# Reading a minibinder interface on a response regulator domain

The target is a response regulatory domain-containing protein from Alphaproteobacteria.

Target sequence: MAQYAPLKRQIVLVVEDEPILGMAALDMVETAGFEAVEATDATDAIRILEACPDIRTVFTDVDMPRGVDGLKLAALIRERWPPIHIIVTSGKPGMGLMKLPVDCVFFGKPYDEQRVVAEMHRMSRAC

The binder is a 65-residue minibinder, which starts as: PRSAAGLTPADERHIMRLFELYGRDFNDVPEEVRTDPSISPAEAARRWLLRTLLDRRLKRKAAGQ

A model of the two together, with the target as the first chain:
Amino acid sequence: MAQYAPLKRQIVLVVEDEPILGMAALDMVETAGFEAVEATDATDAIRILEACPDIRTVFTDVDMPRGVDGLKLAALIRERWPPIHIIVTSGKPGMGLMKLPVDCVFFGKPYDEQRVVAEMHRMSRAC
Amino acid sequence: PRSAAGLTPADERHIMRLFELYGRDFNDVPEEVRTDPSISPAEAARRWLLRTLLDRRLKRKAAGQ
Repeated sequence: MAQYAPLKRQIVLVVEDEPILGMAALDMVETAGFEAVEATDATDAIRILEACPDIRTVFTDVDMPRGVDGLKLAALIRERWPPIHIIVTSGKPGMGLMKLPVDCVFFGKPYDEQRVVAEMHRMSRAC
Repeated sequence: PRSAAGLTPADERHIMRLFELYGRDFNDVPEEVRTDPSISPAEAARRWLLRTLLDRRLKRKAAGQ
């Protein structure tokens, strides 16, 4: 019985305040074979992370205009949950040149879903 | 500048990419939505995308994924 626990899908937290982009990200994550959990802002993301220690990856939009931005969220996650893999997305020019928290991976909008999924699989193997 | 729905231009570009990826043409949008004068073409596209993404998720859950 316990020996089948490793078949449990890894959990990806999607942080996105735009409803269509959020649902698209959930679809992408689930289609890739992961379990997806959605947060619509940084406060919600932190509450979920505190309640669900099994989350291994956070996929966050850093262009969230309401509340704490996604870069501050990424820095907080790296500080409080260092093993968690962090993928950030942004449409702002030059965001990929900004100093991101250590080991964050960046995809510019519009991103190629297949490339994001490939990165999630790479990260899941690096655990 | 943001749209009335709070969208950034980057969000709009990504939504339009999703619409192109999942929708082959505007005829995939239900006629009731396409012809409703109270619904803008942009809102029709957003509603179609939401329905399409929800349907995909429901199909996965029904298949036990």

The target's site has a hydrophobic patch of helical residues, I20, L21, M23 and A24, with acidic E18 at one end and D27, E30 and T31 at the other. Target G91 and the stretch from K109 to E113 complete it. The binder meets this surface mainly through helices 1 and 3.

All structures and effects on binding here come from computation, and none from experiment. Each step makes one or more replacements in the reference, the best design up to that point. Replacements are always in the binder, and target residues are labelled as such.

## Helix 3 along the target helix

Step 1 combines L53->A and R60->L. Predicted affinity stands far below that of the reference. Binder L53 lies against target M23, A24 and D27, while R60 forms salt bridges with target D27 and E30 and a hydrogen bond with target T31. The variant cannot be placed reliably, so its new contacts are unknown. Lost hydrophobic bulk, lost charge or both could be responsible.

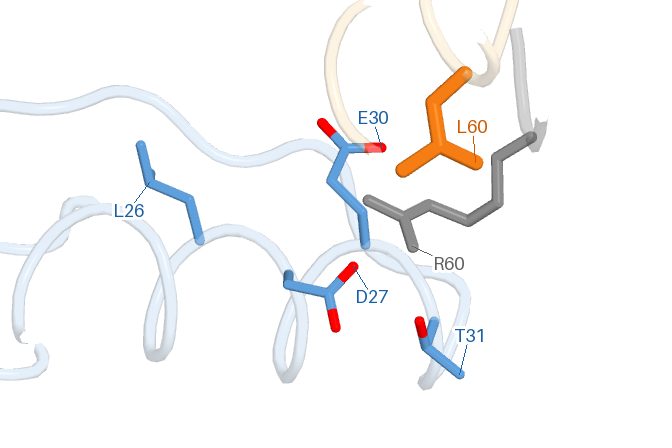
R60->L beside target L26, D27, E30 and T31, with the old side chain gray, the new one orange and target residues blue. Each close-up shows one of several predicted models, with close polar atoms joined by dashes; only those that persist from model to model count as bonds in the text.

Step 2 brings R56->N and G64->Y. Carrying them, the binder is predicted to bind much worse than the reference. R56 pairs with target D27, whereas G64 has no lasting contact. No dependable binding mode emerges. Short, neutral asparagine cannot keep a salt bridge, which makes it the likelier cause, though the tyrosine may contribute.

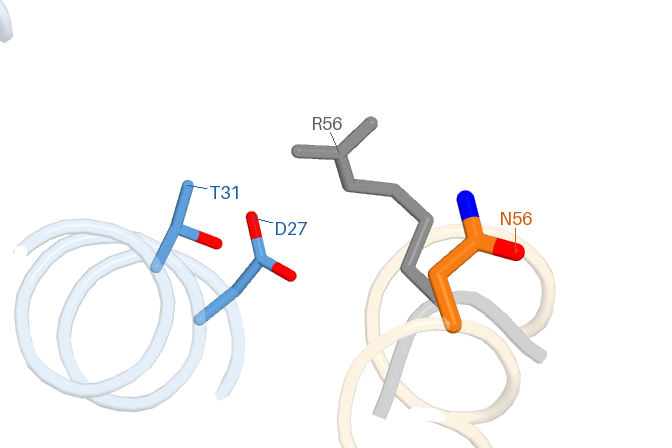
R56->N, overlaid on the earlier design's pose, with target D27 and T31.

In step 3, the mutant with R2->V and R60->Y is expected to bind far less avidly than the reference. R2 is a loop residue without a steady partner, so suspicion falls on R60, whose charge pairing with target D27 and E30 tyrosine cannot reproduce. The modelled complex is too uncertain to confirm this.

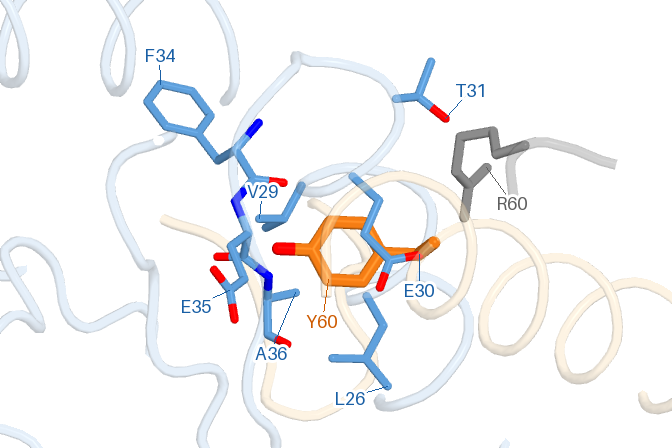
R60->Y, overlaid on the earlier design's pose, with target residues including L26, E30 and T31.

Step 4 makes R46->L and L53->Y, after which computed affinity falls far below the reference's. Leucine cannot keep the salt bridge from R46 to target E18, and a tyrosine ring may be too large where L53 meets target M23, A24 and D27. Both explanations are inferences, since the variant has no trustworthy placement.

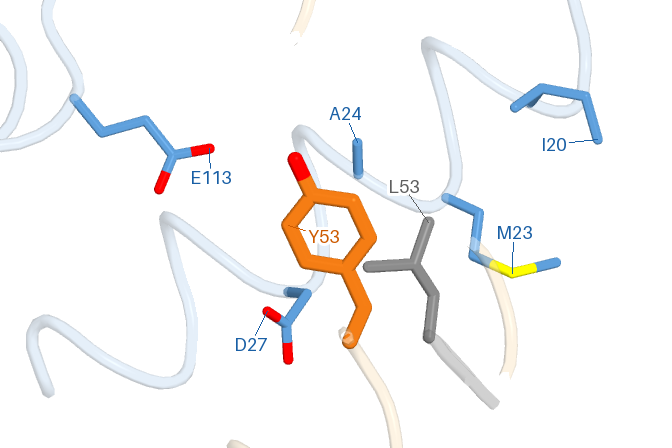
L53->Y among target I20, M23, A24, D27 and E113.

With L49->F alone, the step 5 binder is modelled to bind worse than the reference. Both side chains rest on target I20, so the ring gains no partner, and binder R56 loses its close packing against target D27. The added bulk may disturb how helix 3 sits.

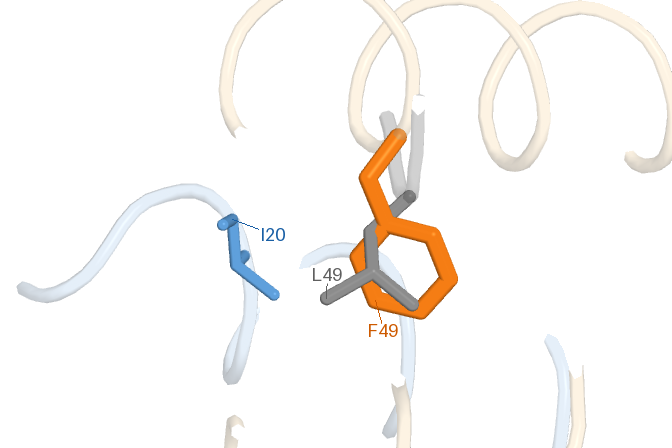
L49->F next to target I20.

The step 6 mutant, with R2->Y and R60->K, is predicted to hold the target less avidly than the reference. Position 2 stays out of steady contact. K60 keeps the salt bridge to target D27 and the hydrogen bond to target T31 but loses target E30, while binder R57 gains contact with target M23. Arginine's broad guanidinium group probably spans two carboxylates more easily than lysine's single amine.

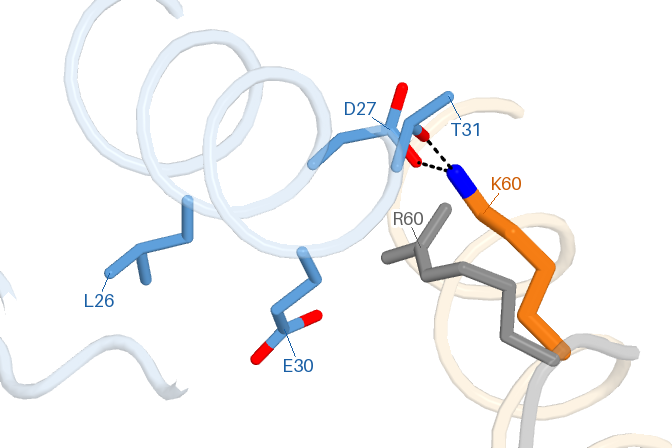
R60->K with target L26, D27, E30 and T31.

## The hydrophobic patch and its borders

Step 7 pairs L18->F in helix 1 with L50->M in helix 3. Modelled affinity is lower than the reference's. F18 retains target A24 and also reaches target E113, and M50 touches target I20 and M23 as leucine does. These contacts do not explain the decline, but they show that an added contact need not bring a gain.

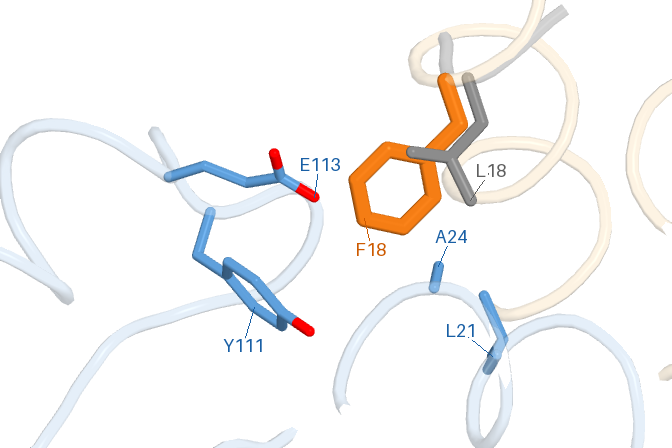
L18->F near target L21, A24, Y111 and E113.

Carrying only R56->K, the binder of step 8 is expected to bind worse than the reference. Lysine keeps both the packing and the salt bridge with target D27. Positive charge therefore seems to be only part of the requirement, and arginine's reach or hydrogen-bonding geometry may supply the rest.

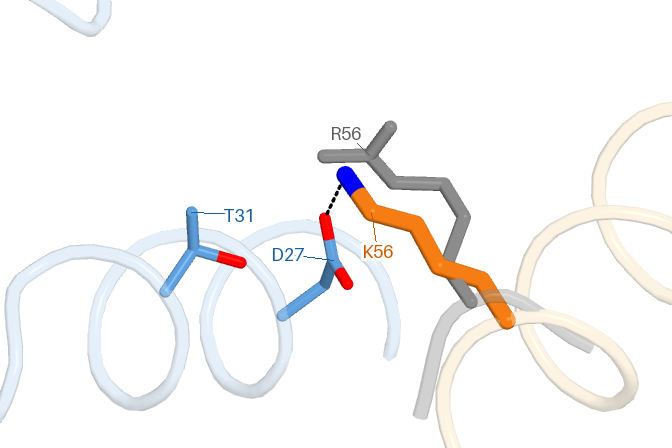
R56->K beside target D27 and T31.

In step 9, the L50->A mutant is predicted to bind more avidly than the reference. Leucine presses against target I20 and M23, whereas alanine only grazes them. Reduced contact does not itself explain a gain, but leucine may fit awkwardly here, and its removal could let neighbouring residues settle. This variant becomes the reference.

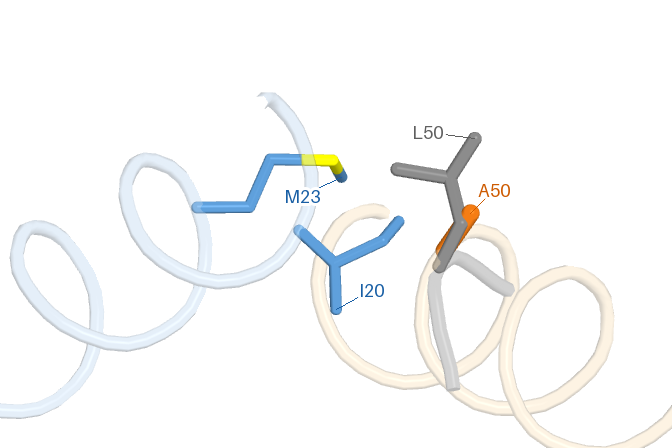
L50->A facing target I20 and M23.

Step 10 makes D11->V and A50->R, and predicted affinity rises above that of the reference. In helix 1, D11 touches target L21 and forms a salt bridge with target K109, but it also sits near the like charge of target D61. Valine gives up the bridge, removes that repulsion and lies against target E18 and L21. R50 restores contact with target I20 and M23, presumably through its aliphatic stem. Removing an acid from an acidic neighbourhood is a plausible benefit, although neither replacement is tested alone. Both are carried forward.

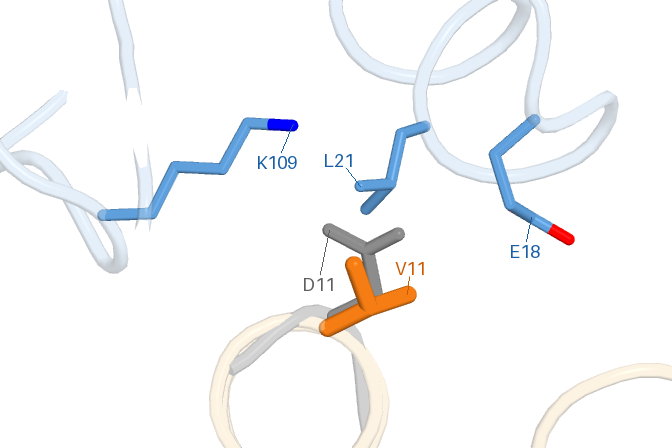
D11->V with target E18, L21 and K109.

## The ends of the interface

Step 11 introduces R46->E and R60->N. With these, the binder is computed to bind much worse than the reference. E46 still touches target I20 but loses the salt bridge to target E18, whose charge it now shares. N60 scarcely reaches target D27 and E30. Binder L7, A10 and R50 also lose contact with target E18, G91 and I20 respectively, although binder L21 gains target E113. Helix 3 appears to lose an electrostatic anchor at each end.

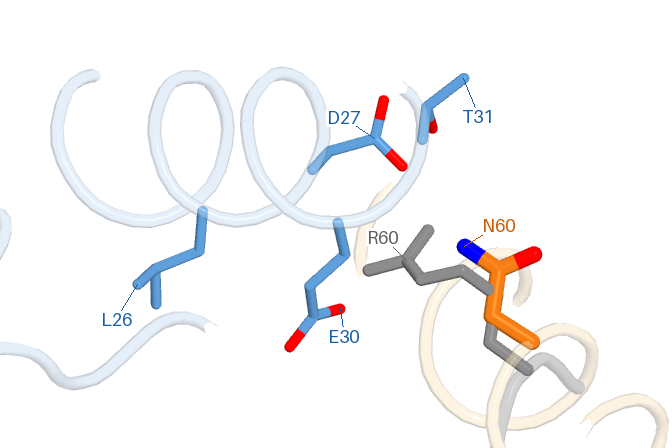
R60->N near target L26, D27, E30 and T31.

The step 12 mutant, with L7->V and R60->A, is expected to bind far less avidly than the reference. Loop residue L7 leans on target E18, and R60 bridges target D27 and E30. Valine has less reach, and alanine has neither arginine's length nor its charge. Either loss may matter, but the variant finds no convincing position from which to judge.

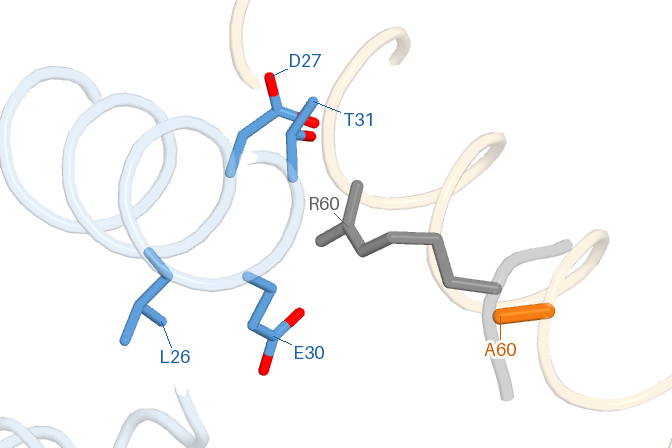
R60->A, overlaid on the earlier design's pose, with target L26, D27, E30 and T31.

Step 13 combines A10->L, L49->F and R56->E. Computed affinity lies far below the reference's. The original residues meet target G91, I20 and D27 respectively, and the new arrangement is unresolved. Glutamate would face a like charge at target D27, leucine may crowd target G91, and F49 is already unfavourable alone in step 5.

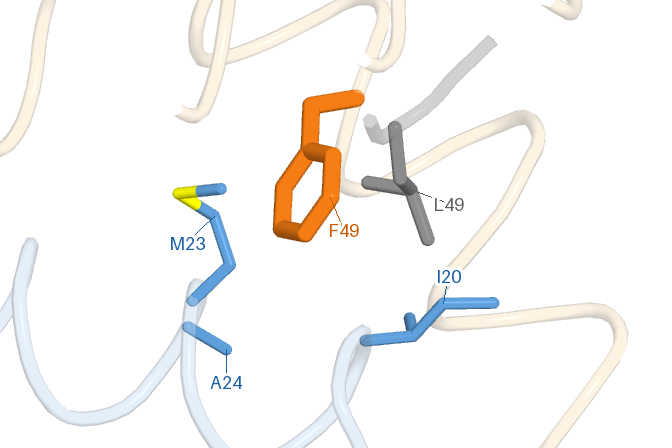
L49->F with target I20, M23 and A24.

Carrying L21->Y and Q65->D, the step 14 binder is predicted to bind much worse than the reference. Binder position 21 only brushes target E113 before and after, and position 65 loses a faint contact with target R9. The binder shifts as a whole, however: H14 leaves target P110, R46 loses its bridge to target E18, and R60 no longer nestles against target D27. The local contacts do not reveal which replacement causes the shift.

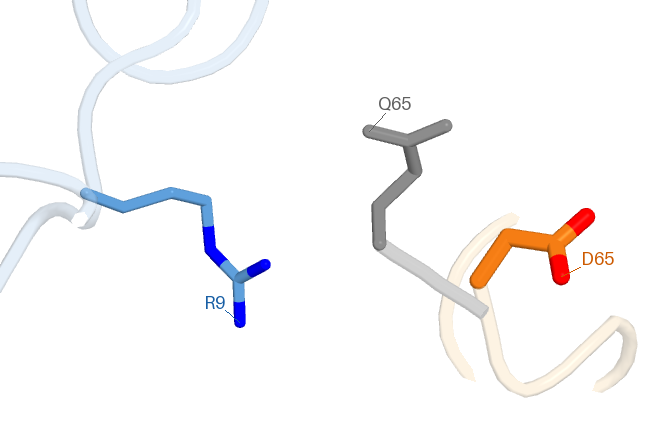
Q65->D and target R9.

In step 15, the mutant with L7->A and R57->P is modelled to bind far less avidly than the reference. L7 contacts target E18, and R57 forms a salt bridge with target E30. Alanine shortens the first side chain, while proline removes the charge of the second and may distort helix 3. There is no reliable complex to separate these effects.

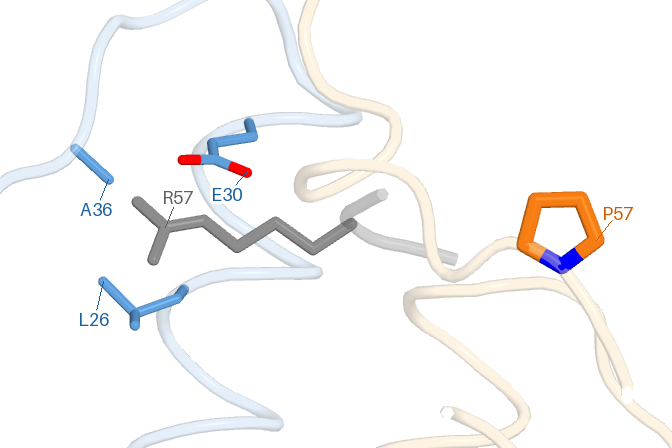
R57->P, overlaid on the earlier design's pose, with target L26, E30 and A36.

## Helices 1 and 3 together

Step 16 makes R13->A, R24->G and R50->P. Predicted affinity stands above that of the reference. R13 has no steady partner, but A13 sits against target P110. Loop position 24 stays out of contact, and P50 keeps target I20 and M23.

Helix 1 gains elsewhere too: H14 hydrogen-bonds to the backbone of target Y111, R17 forms a salt bridge with target D112, and binder L21 settles against target E113. In exchange, L7 leaves target E18, and target E30 loses its packing with R57 and its bridge with binder K61. A small residue at 13 may let helix 1 approach the target loop, but the credit belongs to the three replacements as a set. All enter the reference.

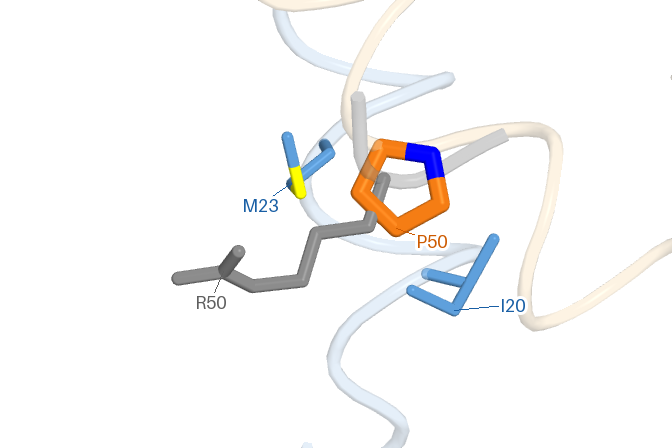
R50->P facing target I20 and M23.

Step 17 brings Y22->I, R57->K and R60->M, with which the binder is expected to bind much worse than the reference. Isoleucine lacks the hydroxyl with which Y22 can hydrogen-bond to target D27, and methionine cannot form R60's salt bridges. Lysine retains the charge that R57 offers target E30, but the variant's placement is uncertain. Weaker pairing with the two acids is the likely explanation.

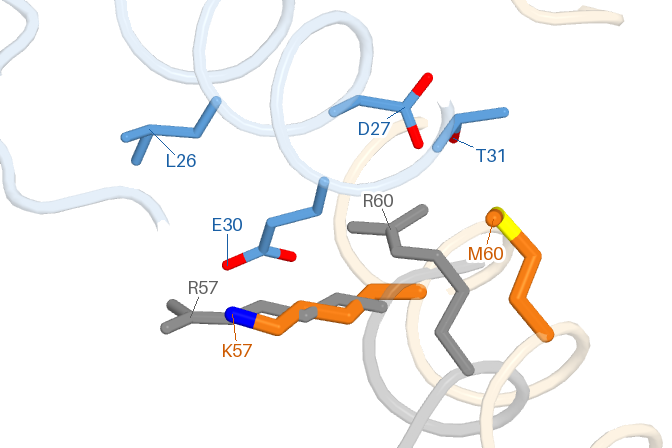
R60->M and R57->K, overlaid on the earlier design's pose, with target L26, D27, E30 and T31.

The step 18 mutant, with L21->Y, L49->I and R57->N, is predicted to bind far less avidly than the reference. The original residues contact target E113, I20 and E30 respectively, and their successors cannot be located with confidence. Asparagine forfeits a salt bridge, while the other two alter packing shapes. Tyrosine at binder position 21 also accompanies the large drop in step 14, though it is never isolated.

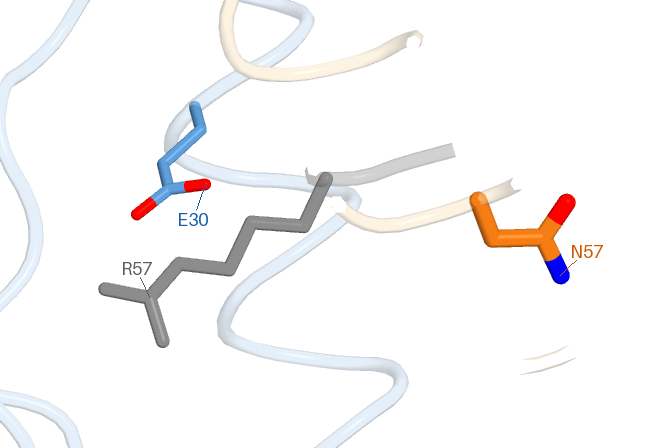
R57->N, overlaid on the earlier design's pose, with target E30.

## The whole interface

The best design of the series is that of step 16: PRSAAGLTPAVEAHIMRLFELYGGDFNDVPEEVRTDPSISPAEAARRWLPRTLLDRRLKRKAAGQ

It differs from the start by D11->V, R13->A, R24->G and L50->P. It is predicted to bind far better than the starting design, and its interface is modelled with confidence.

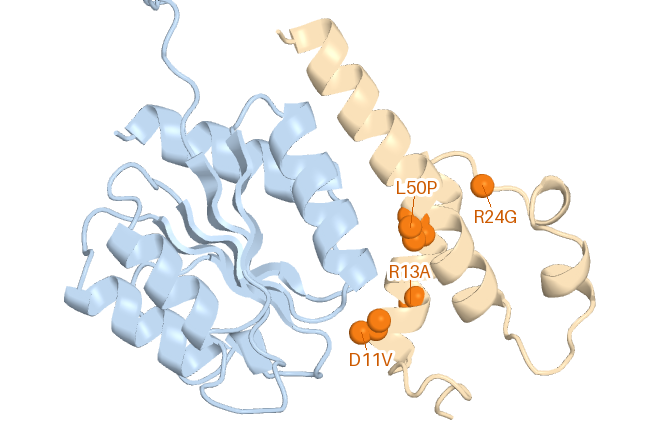
The final complex, with the target pale blue, the binder pale orange and side chains that differ from the start as orange spheres.

On helix 3, the predictions favour a hydrophobic centre flanked by arginines. Binder L49 and L53 cover target I20, M23 and A24, while R46 pairs with target E18, and R56, R57 and R60 engage target D27 and E30. Position 50 is more permissive: alanine outranks leucine, and arginine and proline each appear in improved combinations.

On helix 1, they favour small or moderate nonpolar side chains at A10, V11 and A13, facing target G91, L21 and P110, and leucines at 18 and 21, facing target A24 and E113. Binder H14, R17 and Y22 add polar links to the backbone of target Y111 and to target D112 and D27.

The clearest things to avoid, because each is tested alone, are phenylalanine at binder position 49 and lysine at 56. Combined replacements also argue against changing L53, placing acids opposite the target's acids, or giving up the arginines at 46, 57 and 60. Every variant lacking R60 is predicted to bind worse, and the drop is smallest in the one that keeps a positive charge there.